# Shaping a minibinder against Fur

The starting design was a 79-residue minibinder with an aspartate-rich leading loop and three helices. It laid its first helix across a largely hydrophobic, helical face of the target, the transcriptional regulator Fur from Acetobacter orientalis. Every structure and every effect on binding described here came from computation, not experiment.

Target sequence: MLPPAPIIPTYKKSSGLEGLWPHYRESIEKSLFEIQKDLKNKKIILRNVGLLTLCALLHAHKPLTATELWKTLNTIMMHRDIPGVSSMQRALNYFIKHGLVIRTIKNNRTFEYSLLREIKSTYDIYFINILTGQRAKCFDETINKALSIKINALEEKFKKIEVNIYV

Starting binder sequence: DDDDDDDDDDGDDDDLYGQIMFLLLLAQMYPSMMELAKSGGLSPDMFEKFLEKLKKVKNLEELEALEEEFMEALAEAQQ

Computed backbone of the complex, before any changes:
């Protein structure tokens, strides 16, 4: 699951410049901290093309084709020099080999690429009142941690897991 | 007295982190500026000046300085 693309908050007039960049920067810093750990754990070496490809992947808010990633990079670089699509595809293949990127099939035979994230942030736990049907999300750290350990040990990787606890 | 800052080679890992941060912020800067300029009433001429500056920023420090300058111009336009 990709980190959510920073939603640029609707800027309300406030004195000073505090509103936009702190939230936006904080979101990017969280993403970089996580990806930096992934790069180290997976022993990935970034060269220029790899760096730019990773930036396009991090900027993407959804899985994209290689061509769409290339267009994203062109936008990021403001029409500065960028690598060709074939060089980017080689970087994507390198990332897939090292477990950083997942390739999925969309529609007929179109390949899309996205960052492979740890699954622990892709599950939801709900308490469901059996009398009223009301759902309440579980925020208990101990329950979430225990389930994350078990879910991460599964052979099959899931895009989303929902756990319903009837009380 | 010359502003020659092309030799800030900070080493490997720190330079990589800074480059990624710069590029990700750069990627968000254009759509952010566009949306804020429209809603904040910044003139098209002023917006184009900032876009030309944005094309020339080289690092995070310059990008942050440009951000501050843009937000000040936006606050002025809303007076």
């Amino acid at each position: 699951m990709l980190p959510p693309a920073p939603i640029i908050p609707t800027y309300k007039k406030s004195s000073g410049l505090e509103g936009l960049w702190p939230h936006y920067r904080e979101s990017i810093e969280k993403s970089l901290f996580e990806i930096q750990k992934d790069l180290k754990n997976k022993k990935i070496i970034l060269r220029n093309v790899g760096l730019l490809t990773l930036c396009a992947l991090l900027h993407a808010h959804k899985p994209l084709t290689a061509t769409e990633l290339w267009k994203t990079l062109n936008t990021i670089m403001m029409h500065r020099d960028i690598p060709g699509v074939s060089s980017m595809q080689r970087a994507l293949n390198y990332f897939i080999k090292h477990g950083l990127v997942i390739r999925t099939i969309k529609n007929n035979r179109t390949f899309e690429y996205s960052l492979l994230r740890e699954i622990k942030s892709t599950y939801d736990i709900y308490f469901i009142n059996i009398l009223t049907g009301q759902r309440a999300k579980c925020f208990d750290e101990t329950i979430n941690k225990a389930l994350s350990i078990k879910i991460n040990a599964l052979e099959e990787k899931f895009k989303k897991i929902e756990v319903n606890i009837y009380v | 007295d010359d502003d020659d800052d092309d030799d800030d080679d900070d080493g490997d890992d720190d330079d990589l982190y800074g480059q990624i941060m710069f590029l990700l912020l750069l990627a968000q800067m254009y759509p952010s500026m566009m949306e804020l300029a429209k809603s904040g009433g910044l003139s098209p001429d002023m917006f184009e000046k900032f876009l030309e500056k944005l094309k020339k920023v080289k690092n995070l420090e310059e990008l942050e300085a440009l951000e501050e300058e843009f937000m000040e111009a936006l606050a002025e336009a809303q007076q």

At the centre, binder Ile20, Met21, Leu23, Leu24 and Leu25 covered a patch built around target Ile28, Leu32, Leu51 and Cys55. The end of the binder's second helix made backbone hydrogen bonds to target Arg80. From the third helix, binder Glu64 formed a salt bridge with target Arg25, and binder Glu67 hydrogen-bonded to target Trp21.

Each new design was made from, and compared with, the best one so far, called the template.

## 1. Asp10Pro and Gly11Leu

Neither Asp10 nor Gly11, both in the binder's leading loop, had a steady hold on the target. With proline and leucine there, predicted affinity increased, and this design became the template.

The pose shifted. Binder Pro10 rested on target Ile45, while binder Leu11 lay against target Leu46 and Leu51, pairing its backbone with that of Leu46. A stiffer, more hydrophobic loop probably settled more readily onto this edge.

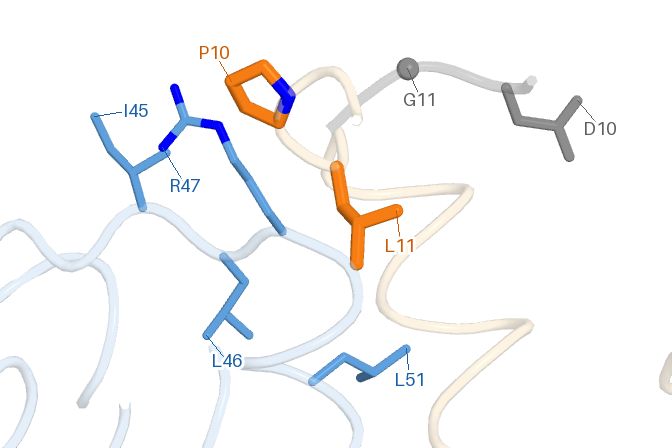
Gly11Leu and Asp10Pro, with the old binder laid onto the new pose, old side chains gray, new ones orange, and target Ile45, Leu46, Arg47 and Leu51 blue. Only one of the repeated predictions is pictured each time, with dashes for its possible hydrogen bonds; the text goes by what most predictions agree on, which may be fewer bonds.

## 2. Asp2Phe, Ile20Met and Glu67Arg

Binder Asp2 had no steady partner, Ile20 sat on target Leu32, Leu51 and Cys55, and binder Glu67 touched target Trp21 and paired with Arg25. The modelled interaction got stronger, so all three edits were carried forward.

Binder Phe2 found target Tyr94, and the longer, flexible Met20 added target Leu54. Binder Arg67 gave up the salt bridge but stayed on target Trp21, which gained a hydrogen bond from binder Glu64. Fuller packing may have helped, though no edit could be credited alone.

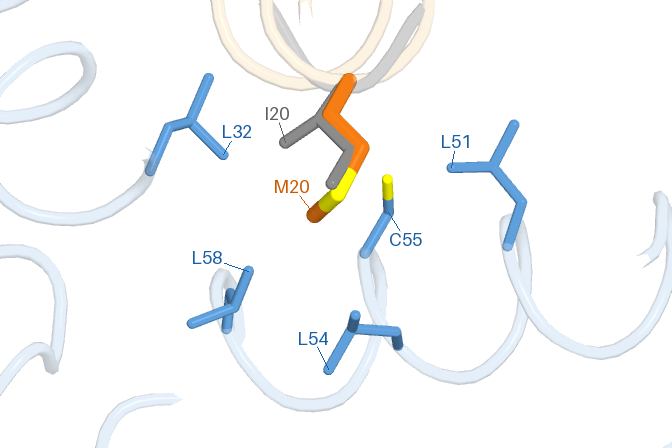
Ile20Met among target Leu32, Leu51, Leu54, Cys55 and Leu58.

## 3. Leu11Ile and Leu16Asp

Both binder leucines leaned on target Leu46, and Leu11 also reached target Leu51. Predicted affinity was about the same, and the template stayed.

Binder Ile11 kept the backbone hydrogen bond, and Asp16 lay against target Leu46 and Leu51 despite its charge. This edge apparently tolerated some variety while the backbone pairing survived.

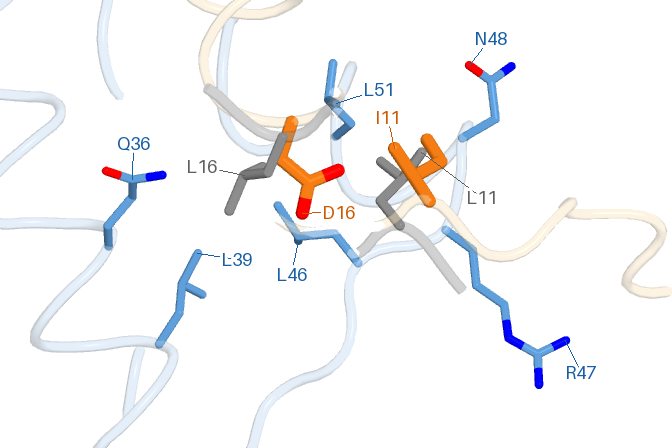
Leu11Ile and Leu16Asp near target Leu46, Arg47 and Leu51.

## 4. Arg67Leu and Leu74Ile

In the binder's third helix, Arg67 lay against target Trp21, and Leu74 grazed target Leu17. These edits lowered predicted affinity and were dropped.

Binder Leu67 still touched the tryptophan, but Ile74 had no steady partner. Target Trp21 also lost its hydrogen bond from binder Glu64 and its contact with binder Leu63, suggesting a looser fit around the ring.

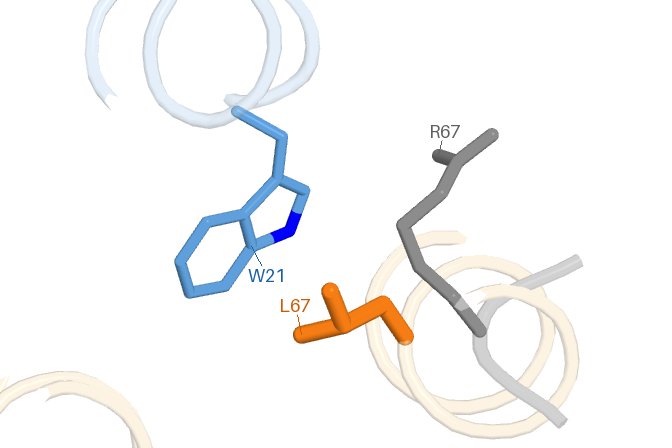
Arg67Leu beside target Trp21.

## 5. Leu24Phe and Gln28Val

Binder Leu24 nestled among target Ile28, Cys55 and Leu58, while binder Gln28 rested on target Tyr24. The modelled interaction got weaker, leaving the template in place.

Binder Phe24 additionally reached target Pro6, Leu32 and His59, and Val28 kept the tyrosine contact, but binder Met20 lost target Cys55. The bulky ring may have crowded its neighbour, although the valine could share the blame. Touching more of the target did not guarantee a better fit.

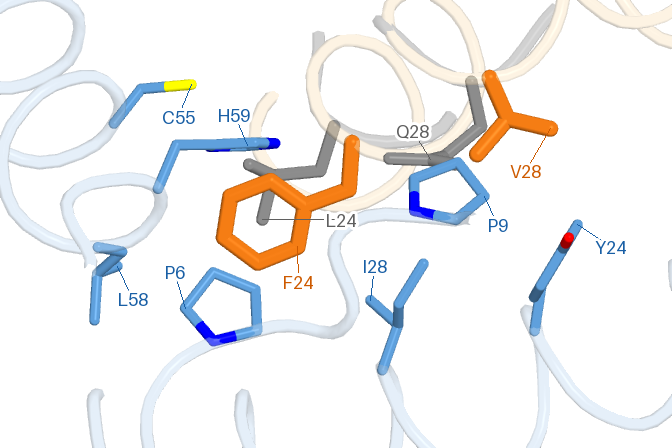
Leu24Phe and Gln28Val with target Tyr24, Ile28, Cys55, Leu58 and His59.

## 6. Glu64Val and Arg67Leu

Binder Glu64 hydrogen-bonded to target Trp21 and paired with target Arg25, while binder Arg67 flanked the same tryptophan. Predicted affinity decreased, and neither edit was kept.

Binder Leu67 stayed on the ring, but Val64 made no steady contact. Valine lacks glutamate's reach and charge, so the missing polar bonds were a likely cause, though Arg67Leu may also have contributed.

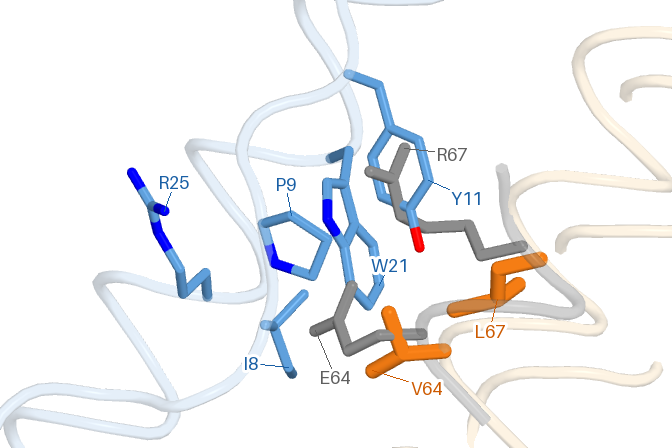
Glu64Val and Arg67Leu near target Trp21 and Arg25.

## 7. Leu11Gly and Leu26Ile

Binder Leu11 held the loop against target Leu46 and Leu51, whereas binder Leu26 only brushed target Ile76 and Arg80. Predicted affinity was lower, and the template stood.

Binder Ile26 behaved much as the leucine had, but Gly11 lost both the packing and the backbone hydrogen bond. Glycine can form that bond, so a hydrophobic side chain probably served to hold the backbone in position.

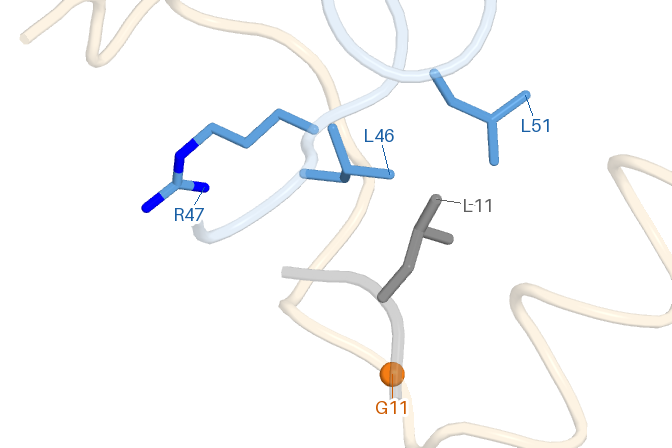
Leu11Gly beside target Leu46, Arg47 and Leu51.

## 8. Leu24Ala, Leu54Pro and Lys55Ile

Binder Leu24 occupied the central patch, while binder Leu54 and Lys55 touched target Met78 and made backbone hydrogen bonds to target Arg80. The modelled interaction got far weaker, and the design was discarded.

The binder could not be placed reliably, so there were no contacts to interpret. Alanine might have left a central cavity, and proline might have disrupted the second helix.

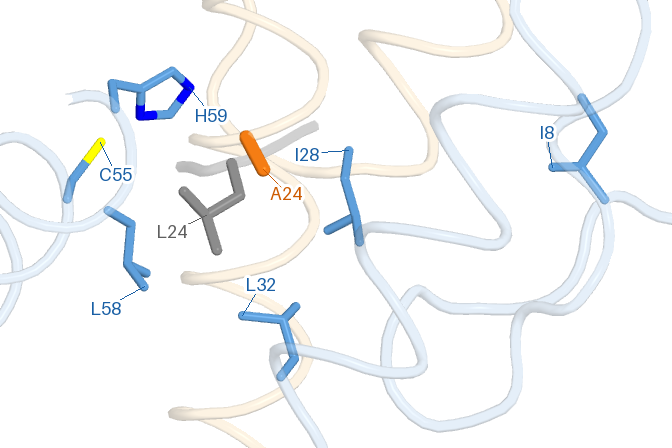
Leu24Ala with target Ile28, Leu32, Cys55, Leu58 and His59.

## 9. Asp4Leu and Leu36Met

Binder Asp4 had no regular partner, and binder Leu36 sat on target Leu17. Predicted affinity hardly moved, so the template was retained.

Binder Leu4 merely skimmed target Arg47, and Met36 added target Gly16, while binder Asp13 lost its salt bridge to target Lys40. These peripheral changes may have been minor or offset one another.

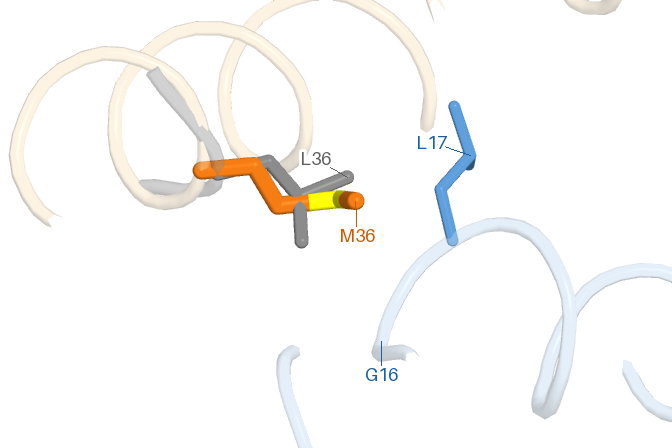
Leu36Met near target Gly16 and Leu17, with the old binder laid onto the new pose.

## 10. Leu24Ile, Ser32Tyr and Glu64Gln

Binder Leu24 engaged target Ile28, Cys55 and Leu58; binder Ser32 grazed target Leu20 and Tyr24; and binder Glu64 bonded to target Trp21 and Arg25. Predicted affinity decreased, and the edits were set aside.

In a shifted pose, binder Ile24 only brushed target Ile28 and Leu32, while Tyr32 and Gln64 held nothing steadily. Two edits looked conservative, yet branching nearer the backbone and removing a charge could each have loosened an anchor.

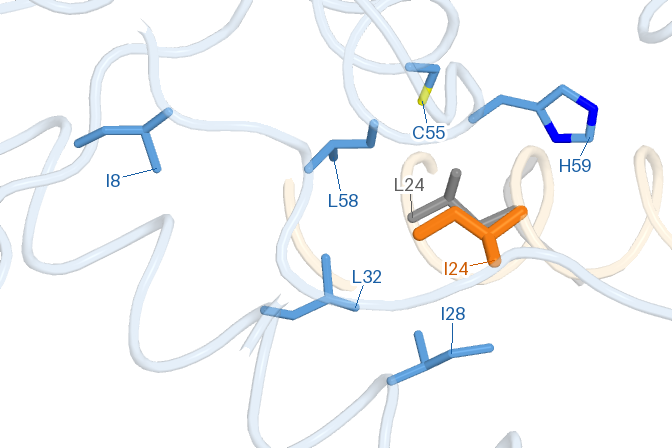
Leu24Ile with target Ile28, Leu32, Cys55 and Leu58.

## 11. Leu16Ile and Pro31Val

In the binder's first helix, Leu16 touched target Leu46, and Pro31 had no lasting contact. Predicted affinity was higher, making this design the new template.

Binder Ile16 spanned target Gln36 and Leu46, and Val31 lightly met target His59. Elsewhere, binder Asp5 gained target Val49, and binder Leu26 gained target Met78. Isoleucine may have fitted better, or removing proline may have relaxed the helix; the effects could not be separated.

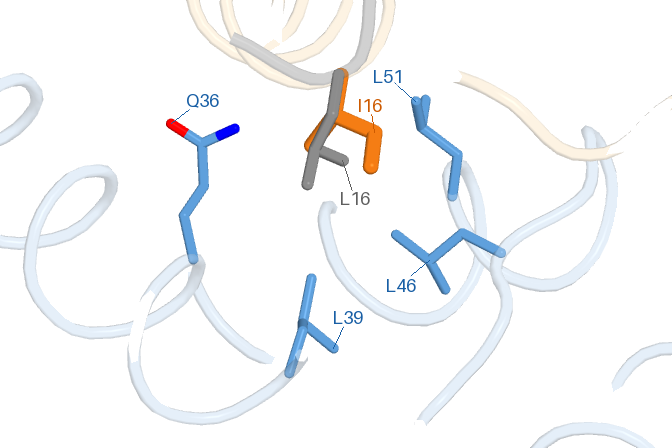
Leu16Ile among target Gln36, Leu39, Leu46 and Leu51.

## 12. Asp13Glu and Gly41Val

Binder Asp13 made a backbone hydrogen bond to target Gln36 and a salt bridge with target Lys40, while binder Gly41 had no steady partner. The modelled interaction was essentially unchanged, and the template remained.

Binder Glu13 preserved both bonds, and Val41 added no contact. Either acidic side chain seemed able to reach the flexible lysine.

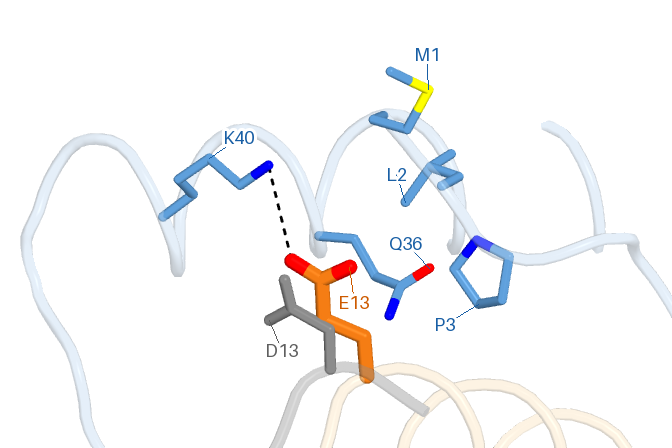
Asp13Glu near target Gln36 and Lys40.

## 13. Asp15His and Gln78Glu

Binder Asp15 just reached target Leu51, and binder Gln78 rested on target Tyr11. Predicted affinity stayed about level, and neither edit was adopted.

Binder His15 had no steady contact, while Glu78 touched target Lys13 and hydrogen-bonded to target Ser14. Losses elsewhere, including binder Ile16 against target Gln36, may have cancelled any benefit.

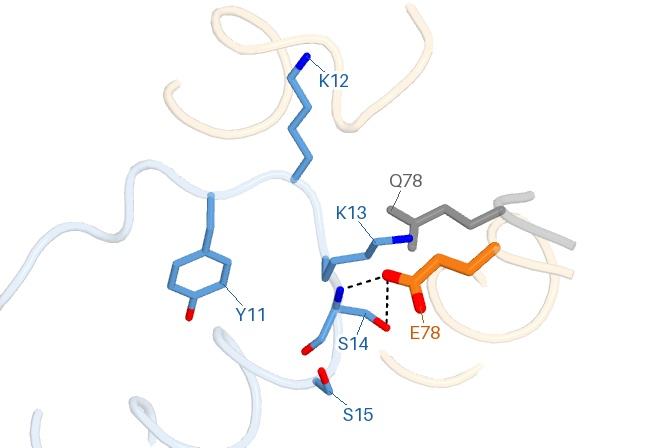
Gln78Glu beside target Tyr11, Lys13 and Ser14.

## 14. Asp5Val and Val57Tyr

Binder Asp5 lay against target Val49, and the backbone of binder Val57 bonded to target Arg80. With these edits the modelled interaction got weaker, so the template was kept.

Binder Tyr57 retained the backbone bond, but Val5 scarcely met target Val49. Binder Gln28, Ser32 and Leu36 also lost contacts, hinting at a wider disturbance whose cause was unclear.

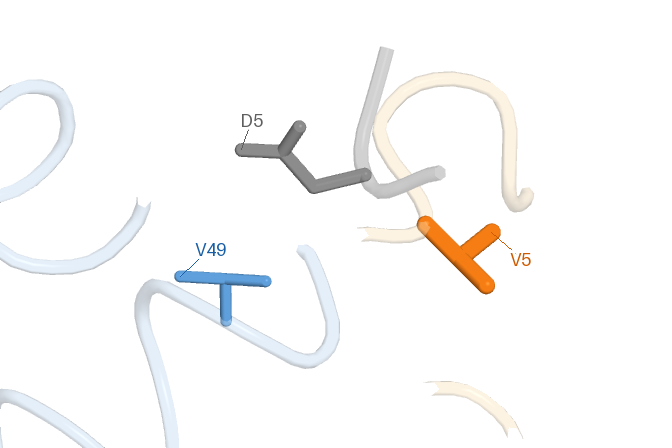
Asp5Val beside target Val49.

## 15. Asp1Asn, Leu51Phe and Ala75Gly

Binder Asp1 grazed target Ile82 and Gly84, binder Leu51 sat on target Met78, and binder Ala75 brushed target Tyr11. There was no clear change in predicted affinity, and the template held.

Binder Asn1 skimmed target Arg47, Phe51 stayed on the methionine, and Gly75 lost touch. The faint contacts probably mattered little, and the methionine apparently accepted either hydrophobic partner.

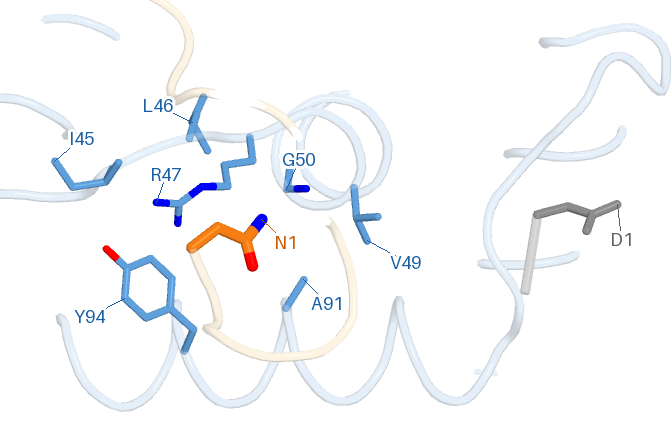
Asp1Asn with target Ile45, Arg47, Val49 and Tyr94, the old binder laid onto the new pose.

## 16. Ile16Pro and Glu64Leu

Binder Ile16 contacted target Gln36 and Leu46, while binder Glu64 bridged target Trp21 and Arg25. Predicted affinity was lower, and the design went no further.

Binder Pro16 only grazed target Leu51, Leu64 hardly reached target Arg25, and the leading loop lost contacts. Proline may have distorted the start of the helix, and leucine could not replace glutamate's polar bonds.

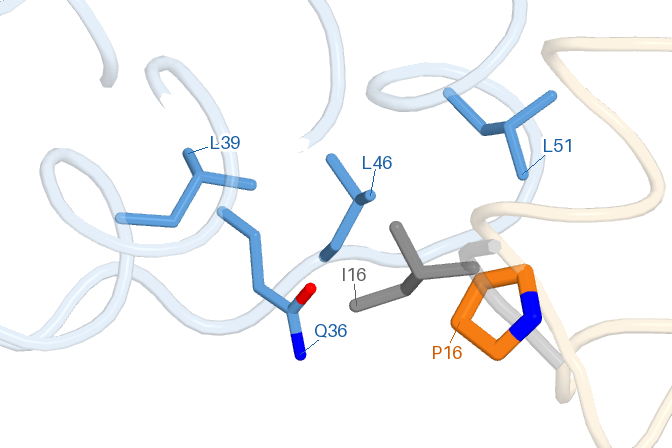
Ile16Pro among target Gln36, Leu39, Leu46 and Leu51.

## 17. Asp5Thr and Asp15Pro

Binder Asp5 touched target Val49, and binder Asp15 lightly met target Leu51. The pair decreased predicted affinity and was not retained.

Neither new residue held the target steadily, and target Gln36 lost its contacts with binder Asp13 and Ile16. Proline may have unsettled this helical turn, or the loop may have missed its hold on target Val49.

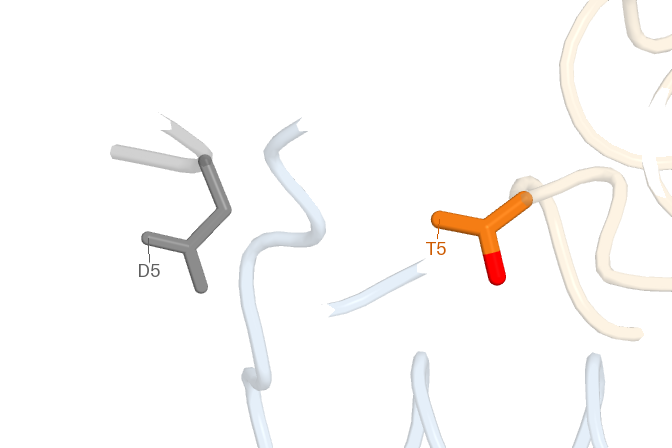
Asp5Thr, with the old binder laid onto the new pose and no target residue close enough to draw.

## 18. Ile16Thr and Gln28Leu

Binder Ile16 lay against target Gln36 and Leu46, and binder Gln28 against target Trp21 and Tyr24. Predicted affinity was far lower, and the template stayed.

The smaller, polar Thr16 made only glancing contacts. Binder Leu28 kept both aromatic partners and added target Ile8, but hydrogen bonds vanished between binder Glu64 and target Trp21, and between binder Arg67 and the backbone of target Leu17. Loosening two regions together may have mattered, though the contacts did not fully explain so large a drop.

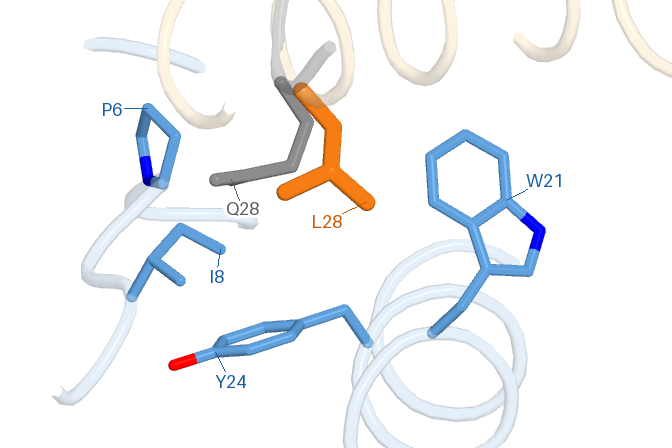
Gln28Leu near target Pro6, Ile8, Trp21 and Tyr24.

## What this target wants from a binder

Design 11 was the best overall, with a confidently modelled interface and far higher predicted affinity than the start. It carried Asp2Phe, Asp10Pro, Gly11Leu, Leu16Ile, Ile20Met, Pro31Val and Glu67Arg.

Final binder sequence: DFDDDDDDDPLDDDDIYGQMMFLLLLAQMYVSMMELAKSGGLSPDMFEKFLEKLKKVKNLEELEALREEFMEALAEAQQ

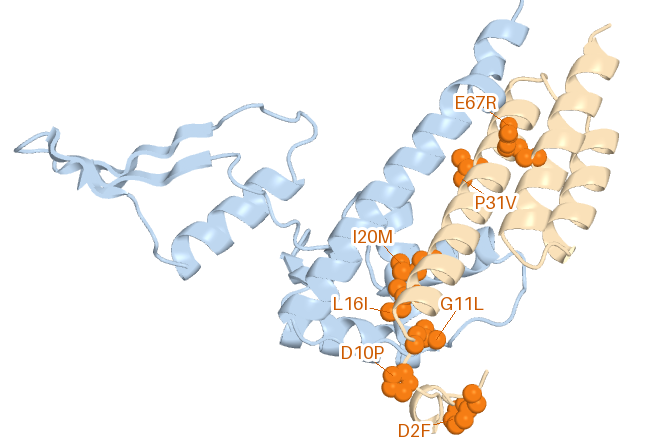
The whole final complex, with the target pale blue, the binder pale orange and side chains that differ from the start as orange spheres.

The predictions favored a hydrophobic centre, with binder Met20, Met21, Leu23, Leu24 and Leu25 covering the patch around target Ile28, Leu32 and Cys55. Shape seemed important at binder position 24, where designs with phenylalanine, alanine or isoleucine all fell behind leucine.

At one edge, they favored leucine or isoleucine at binder position 11, its backbone paired with target Leu46. Isoleucine suited binder position 16, although one design tolerated aspartate. At the other edge, they favored binder Glu64 bridging target Trp21 and Arg25, with binder Arg67 alongside. Either acid served at binder position 13 opposite target Lys40, and the backbone of binder positions 54, 55 and 57 held target Arg80.

The predictions disfavored binders with glycine at 11, an uncharged residue at 64, leucine at 67, valine or leucine at 28, valine or threonine at 5, threonine at 16, or proline at helical positions 15, 16 or 54. Because every design combined edits, each of these preferences remained an inference.